Side-chain edits in a minibinder against esterase YpfH

The starting design was a 69-residue minibinder, modelled with two strands and a helix lying against the C-terminal region of esterase YpfH from Escherichia coli. All structures and effects on binding described here were computed by a predictive model, and none was measured.

Target sequence: MKHDHFVVQSPDKPAQQLLLLFHGVGDNPVAMGEIGNWFAPLFPDALVVSVGGAEPSGNPAGRQWFSVQGITEDNRQARVDAIMPTFIETVRYWQKQSGVGANATALIGFSQGAIMVLESIKAEPGLASRVIAFNGRYASLPETASTATTIHLIHGGEDPVIDLAHAVAAQEALISAGGDVTLDIVEDLGHAIDNRSMQFALDHLRYTIPKHYFDEALSGGKPGDDDVIEMM

Starting binder sequence: MKKKKPTTFYGTYPLRTRKGNVYDYDFTFTRWTDEDDNSIPTEAEIVAILRVAIPEALRELNAEKEARR

Predicted starting complex, target first:
């Protein structure tokens, strides 16, 4: 069985959107592909791929992005930084293969995968248009925010593995930096994705317009007496 | 033969008038598609619509404030 990716959906025509899914530690791209099946029918023109972690973890099919053995608040960022070039190259590979650029790319992660997608926008601010981070955190809180990426944090309120406080701190840091971020807290949910988690993610991707679309519409205009002065 | 369904897309963006007042501009866009069509508008489609809609909203906001003086 191939462990570096699983294609959930390949559109008949050239893809117009790219959705990349990133599993948690000890999981694998085939299993995370089940989350992809929620997205695929609602994005019929999207290439939907579940990406496998670069390293084995635990059971024979288990994968991970970075080792959690001996992980502390002091070493987490360094472990993320070490794998980040490979992670970004993988995202860019799928953008090239699909012909879909960053402005139509969504990165969707759970747990360790959510850490990776959040941190990837710190390292490469123009990597994607949307991030969905399920039950994630930053390795260290951002001091700046991408103007090209809208970030949706979705977190179980009773998560005993990655405490809700991490999602709240991430939201506060991103707002302070001028970022476009949402936080949805799923009551009575632990370290998991349930139907409510998925509905929040789907609603964001299907029905909302990211702030950077407005920014793009304004970028070609000439200021004048009748022009809007953008407030940021 | 196929019935059409409306789907409304929305966003909010802060706008500052020439006189410095700040307004939250609430943009909506209603798309009519076949009932079995679940596609969403592309970035290019939305940006093109916004490039028309935002200047119109700006003109109206600035004109209303002048008329109220």
């Amino acid at each position: 069985m191939k462990h570096d990716h699983f294609v959930v959906q390949s559109p008949d025509k050239p893809a117009q959107q790219l959705l990349l899914l990133f599993h948690g530690v000890g999981d694998n791209p085939v299993a995370m592909g089940e989350i992809g099946n929620w997205f695929a029918p609602l994005f019929p023109d999207a290439l939907v791929v579940s990406v496998g972690g670069a390293e084995p973890s635990g059971n024979p099919a288990g994968r991970q992005w970075f080792s959690v053995q001996g992980i502390t608040e002091d070493n987490r960022q360094a472990r993320v930084d070490a794998i980040m070039p490979t992670f970004i190259e993988t995202v860019r590979y799928w953008q090239k293969q699909s012909g879909v650029g960053a402005n139509a790319t969504a990165l969707i992660g759970f747990s360790q995968g959510a850490i990776m997608v959040l941190e990837s926008i710190k390292a490469e601010p123009g990597l994607a248009s949307r991030v969905i981070a399920f039950n994630g955190r930053y390795a260290s809180l951002p001091e700046t925010a991408s103007t090209a990426t809208t970030i949706h944090l979705i977190h179980g309120g009773e998560d005993p593995v990655i405490d809700l406080a991490h999602a709240v701190a991430a939201q506060e840091a991103l707002i302070s930096a001028g970022g476009d971020v949402t936080l949805d807290i799923v009551e009575d949910l632990g370290h998991a994705i349930d139907n409510r988690s998925m509905q929040f993610a789907l609603d964001h991707l299907r029905y909302t317009i990211p702030k950077h679309y407005f920014d793009e519409a304004l970028s070609g205009g000439k200021p004048g007496d009748d022009d809007v002065i953008e407030m940021m | 033969m196929k019935k059409k369904k409306p789907t409304t897309f929305y966003g909010t963006y802060p706008l500052r008038t020439r006189k410095g007042n700040v307004y939250d501009y609430d943009f909506t866009f209603t798309r009519w598609t076949d009932e079995d069509d679940n596609s969403i508008p592309t970035e290019a489609e939305i940006v093109a619509i916004l490039r028309v809609a935002i200047p119109e909203a700006l003109r109206e906001l600035n004109a209303e404030k002048e008329a109220r003086r």

In the binder's first strand, Y10 formed backbone hydrogen bonds with target Y207 and I209, while Y13 lay against the target helix bearing F214. The binder's helix laid I46, V47, L50 and I54 along target I209 to L218, and its loop residue I40 touched target F43 and R206. Each mutant was made from, and compared with, the best design so far, called the working design.

The first mutant combined Y13->M, L15->F and R16->V in the first strand. Y13 had packed against target K211, F214 and L218 and hydrogen-bonded to D215; L15 and R16 had only grazed the target around I229. The variant behaved in the model as a severely compromised binder, with no reliable placement. Losing the well-connected tyrosine was a plausible cause, although the edits were not separated.

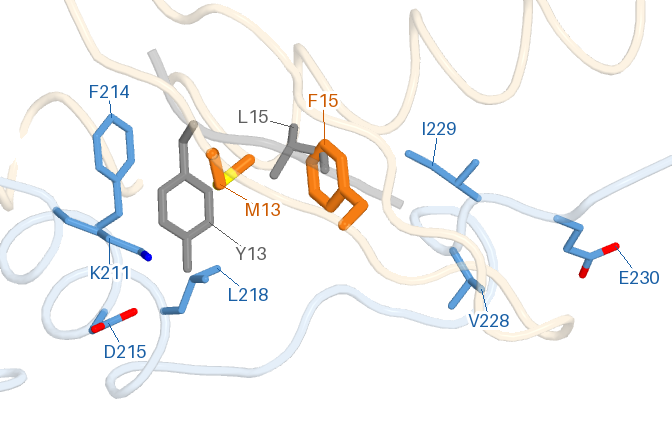
Y13->M and L15->F near target K211, F214, D215, L218 and I229, with old side chains gray, new ones orange and target residues blue. In every panel, a dashed line is a polar contact in that particular model; only those that persist from model to model count as bonds in the text.

R16->K changed only the arginine that had brushed target V228 and I229. Given this edit, the model expected diminished binding. K16 made a backbone hydrogen bond with target E230 and touched M232, but binder Y13 and I54 both lost target L218. New contacts with the target's tail apparently did not repay the lost hydrophobic packing.

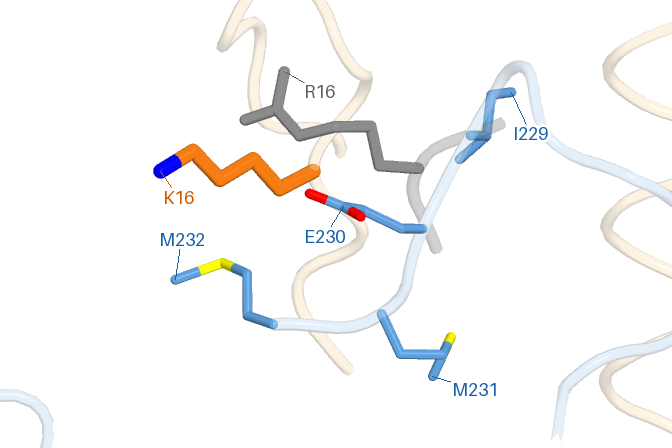
R16->K beside target I229, E230, M231 and M232.

R51->W replaced a helix residue that had packed against target A217 and held E216 through a salt bridge and a hydrogen bond to its backbone. Carrying tryptophan, the binder was predicted to bind far worse than the working design. No dependable pose emerged. Tryptophan cannot form the salt bridge, and its rigid ring may have fitted poorly where a flexible chain had lain.

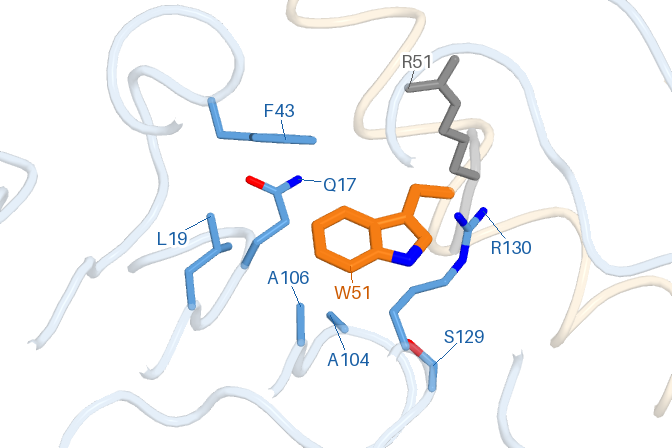
R51->W, with the old binder laid onto the new pose, and target residues including Q17, L19, F43 and R130.

Y10->S removed a first-strand ring that had rested on target Y207 and T208. The predicted effect was weaker binding. Serine kept both backbone hydrogen bonds, to target Y207 and I209, but lost the packing. This suggested that the side chain added something that backbone pairing alone could not supply.

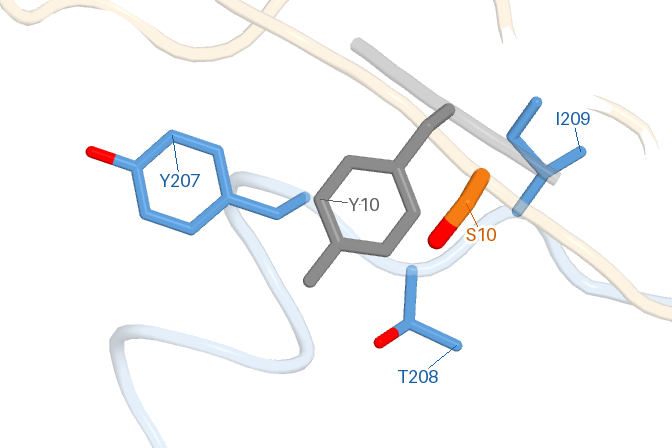
Y10->S beside target Y207, T208 and I209.

T8->N and A44->E came together. In the first strand, T8 had only skimmed target Y207, while A44 in the helix had no lasting target contact. Predicted binding improved, and the mutant became the working design. N8 and E44 remained just as peripheral, so the contacts did not explain the gain, and neither edit could be credited alone.

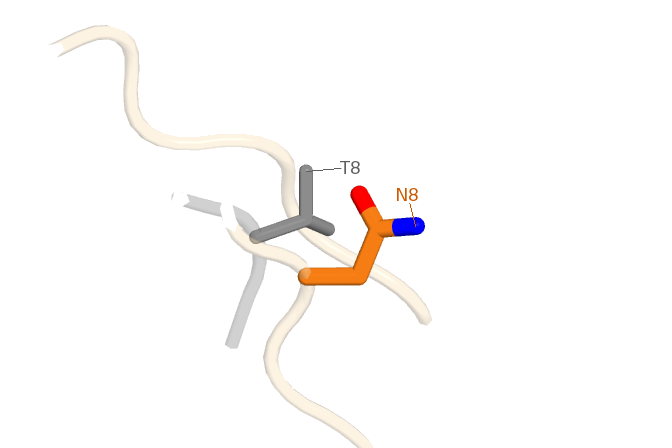
T8->N, with no target residue close enough to be drawn.

Y13->Q and R16->N altered the tyrosine lying against target K211, F214, D215 and L218, along with an arginine that now had no steady partner. The variant behaved as a poorer binder in the prediction. N16 reached target I229, and Q13 kept F214 and L218 but lost K211 and the hydrogen bond to D215. Glutamine probably lacked the reach and broad face of tyrosine, though the second edit may have contributed.

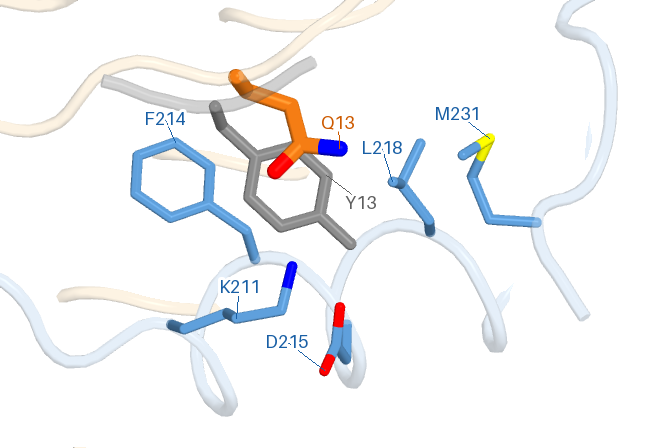
Y13->Q among target K211, F214, D215, L218 and M231.

T17->L and E66->F replaced a strand residue that had grazed target M232 and a helix residue without a regular contact. The model expected essentially unaltered binding, and the edits were not kept. L17 packed against target M231 and F66 against M232, while binder T7 lost target Y207 and binder F9 lost target R206. The gains and losses may have cancelled.

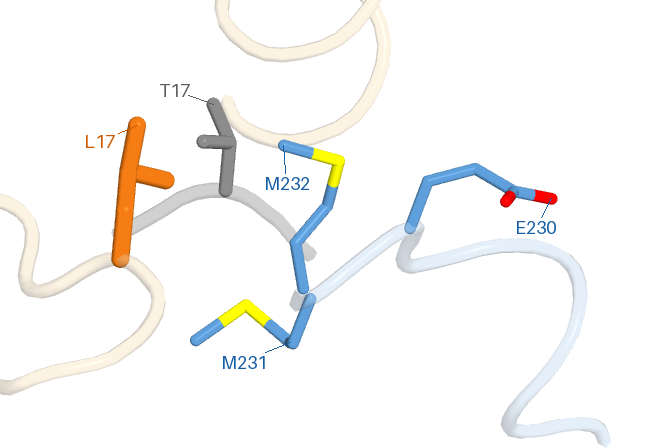
T17->L beside target E230, M231 and M232.

F9->Y, I40->P and I46->M spanned strand, loop and helix. F9 had touched target R206, Y207 and I209; I40, target F43 and R206; and I46, target I209 and Y213. With all three edits, the binder was predicted to bind far worse. The pose shifted, leaving Y9 with only target I209 and placing P40 against target Q17, while M46 kept the old partners. A loosened hold around target Y207 may have mattered, but no single edit could be blamed.

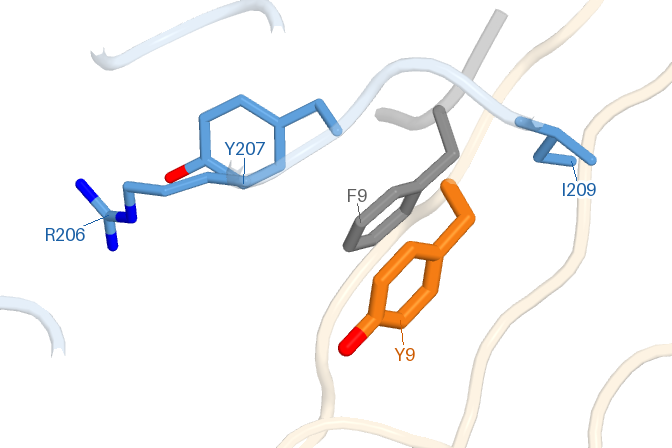
F9->Y beside target R206, Y207 and I209.

R18->I changed a loop residue that had leaned on target M232. The computed effect was that binding weakened. I18 made only glancing contact with target E230, and binder F9 lost target R206. A short, branched hydrophobic side chain probably suited the target's acidic tail less well than a long, positive one.

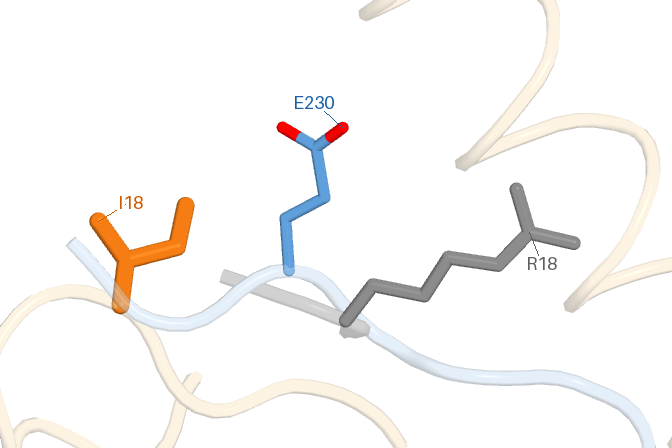
R18->I near target E230, with the old binder laid onto the new pose.

Y13->I was paired with N38->L. The tyrosine had spanned target K211, F214, D215 and L218, whereas loop residue N38 had only brushed target L42 and R206. Predicted binding deteriorated sharply, and the model could not place the binder with confidence. Isoleucine offers neither a ring nor a hydroxyl. Its result agreed with those for methionine and glutamine in suggesting a need for Y13, although each had come with other edits.

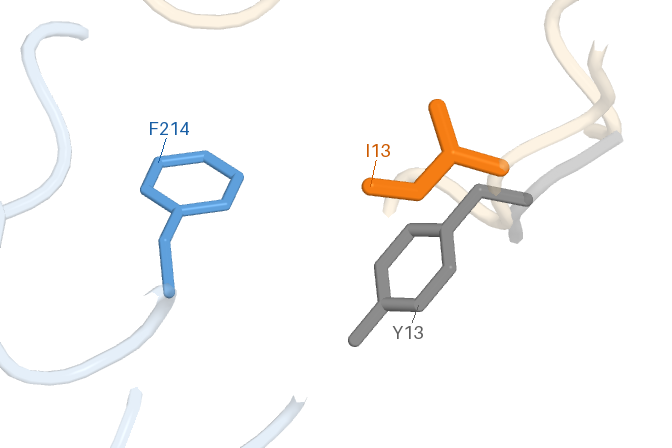
Y13->I near target F214, with the old binder laid onto the new pose.

T17->K put a positive charge at the strand position that had lightly touched target M232. This variant was modelled as a compromised binder. K17 merely skimmed target I229 and E230; binder Y13 gained contacts with the tail, but binder I46 lost target I209. The lysine found no salt bridge, and the cost may have arisen indirectly, in the helix packing.

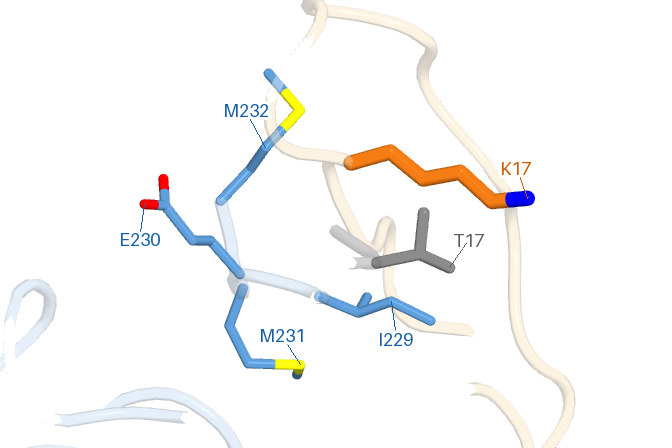
T17->K beside target I229, E230, M231 and M232.

G20->M and R51->V changed a second-strand glycine with no steady target contact and the helix arginine, which in this working design rested on target A217. The model expected greatly diminished binding and gave no trustworthy pose. As with tryptophan, losing arginine's long, charged chain near target E216 was a possible cause. Replacing glycine could also have strained the binder's fold.

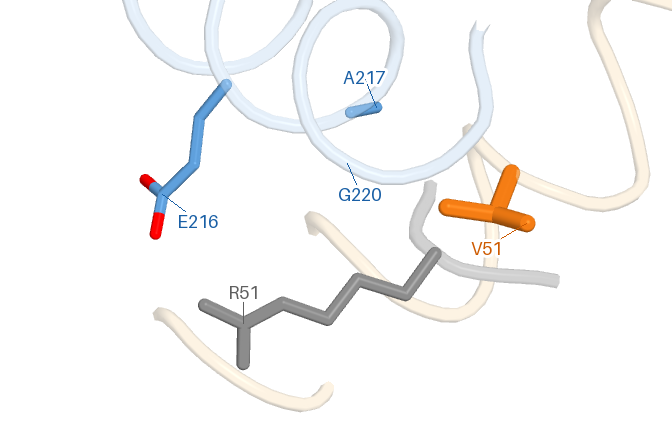
R51->V beside target E216, A217 and G220.

T17->W and P55->L enlarged the strand residue grazing target M232 and the helix residue lying against target V228. Carrying both, the binder bound far worse in the model. W17 now occupied target V228 and L55 met target K222 and D225, while binder F9 and I46 lost target R206 and I209, respectively. Added bulk near the tail may have disturbed the central interface.

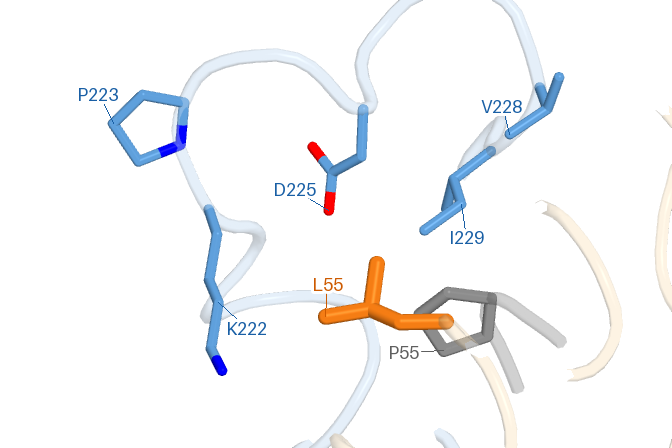
P55->L among target K222, P223, D225, V228 and I229.

F29->V shortened a second-strand side chain that had packed against target I209. The model predicted stronger binding, and the edit joined N8 and E44 in the working design. V29 still touched target I209, so the contacts offered no clear explanation. Valine favors strands, and its smaller size may have allowed a more comfortable fit.

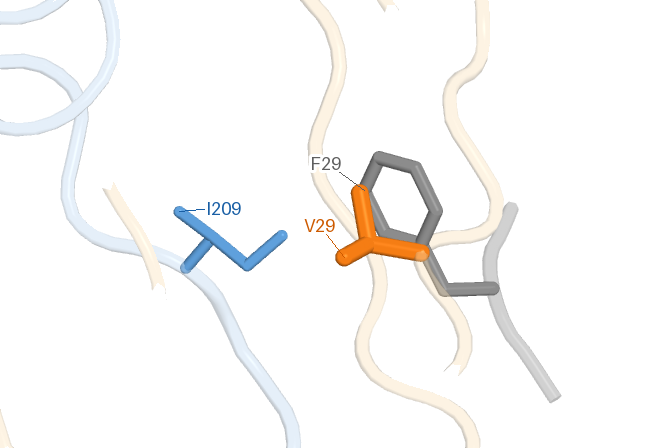
F29->V beside target I209.

F9->Y, I40->P and I46->M were then tried with V29 present. F9 had contacted target R206, Y207 and I209; I40, target F43; and I46, target I209 and Y213. Computed binding deteriorated greatly, this time without a credible pose. Whatever room the smaller valine provided, it apparently did not accommodate this combination.

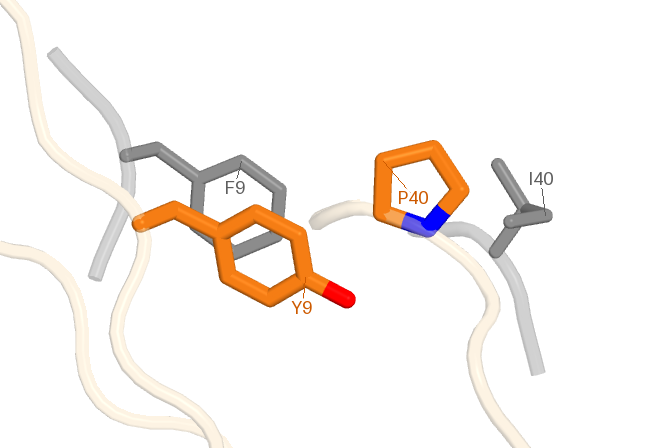
F9->Y and I40->P, with the old binder laid onto the new pose and no target residue close enough to be drawn.

Another mutant combined F9->Y and I40->P with K65->E. F9 and I40 had the contacts just described, and K65 in the helix had no stable target partner. The variant behaved as an improved binder in the model and became the working design. In a shifted pose, Y9 kept target R206, Y207 and I209 and added M231, while P40 packed against target E230. Binder P41 and E43 formed backbone hydrogen bonds with target M231 and I229, respectively, although binder R51 lost a hydrogen bond to the backbone of target E216. Proline may have shaped the loop to pair with the tail. The contrast with the preceding mutant suggested that I46->M had been harmful, but a benefit from K65->E could not be excluded.

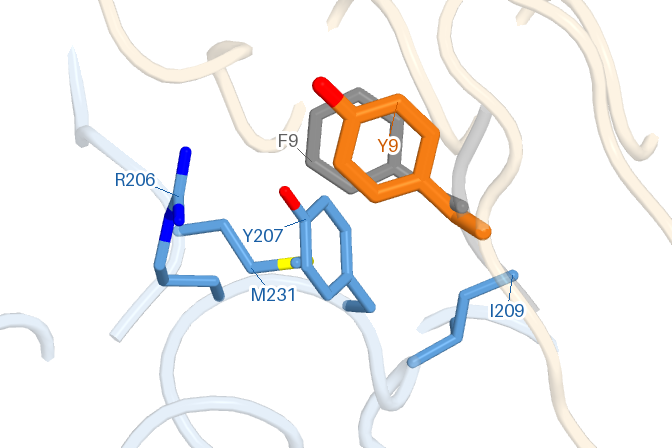
F9->Y beside target R206, Y207, I209 and M231.

This was the best design overall. It carried T8->N, F9->Y, F29->V, I40->P, A44->E and K65->E, had a confidently modelled interface, and was predicted to bind far better than the start.

Final binder sequence: MKKKKPTNYYGTYPLRTRKGNVYDYDFTVTRWTDEDDNSPPTEEEIVAILRVAIPEALRELNAEEEARR

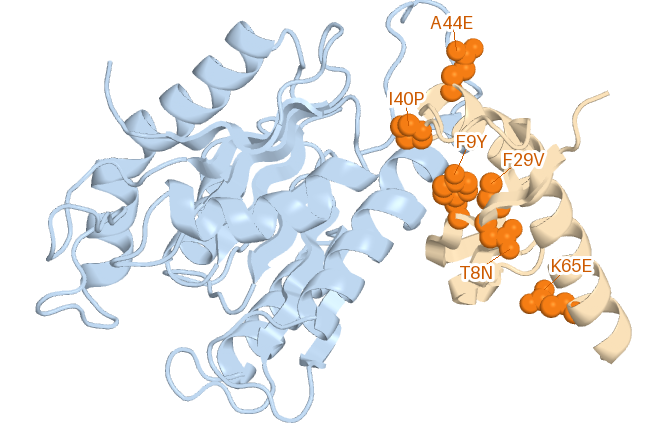
The final complex, with the target pale blue, the binder pale orange and side chains that differ from the start as orange spheres.

Overall, the predictions favored a binder that covered target R206 to L218 with both strand and helix. On the strands, this meant an aromatic residue at binder position 9, tyrosine at 10 for packing alongside the backbone pairing, and tyrosine at 13 to cover target F214 and L218 and hydrogen-bond to D215. Binder F27 lay against target F214, and a compact valine was preferred to phenylalanine at 29. The favored helix kept aliphatic I46, V47, L50 and I54, with a long, positive arginine at 51.

At the target's tail, the predictions favored backbone pairing through binder P41 and E43, with proline at 40, in a design that preserved the central packing. They argued against shrinking binder Y10, replacing Y13 or R51, placing lysine at 16 or 17 or isoleucine at 18, and, less certainly, placing methionine at 46. Extra tail contacts were not favored when they came at the expense of packing on target Y207, I209 or L218.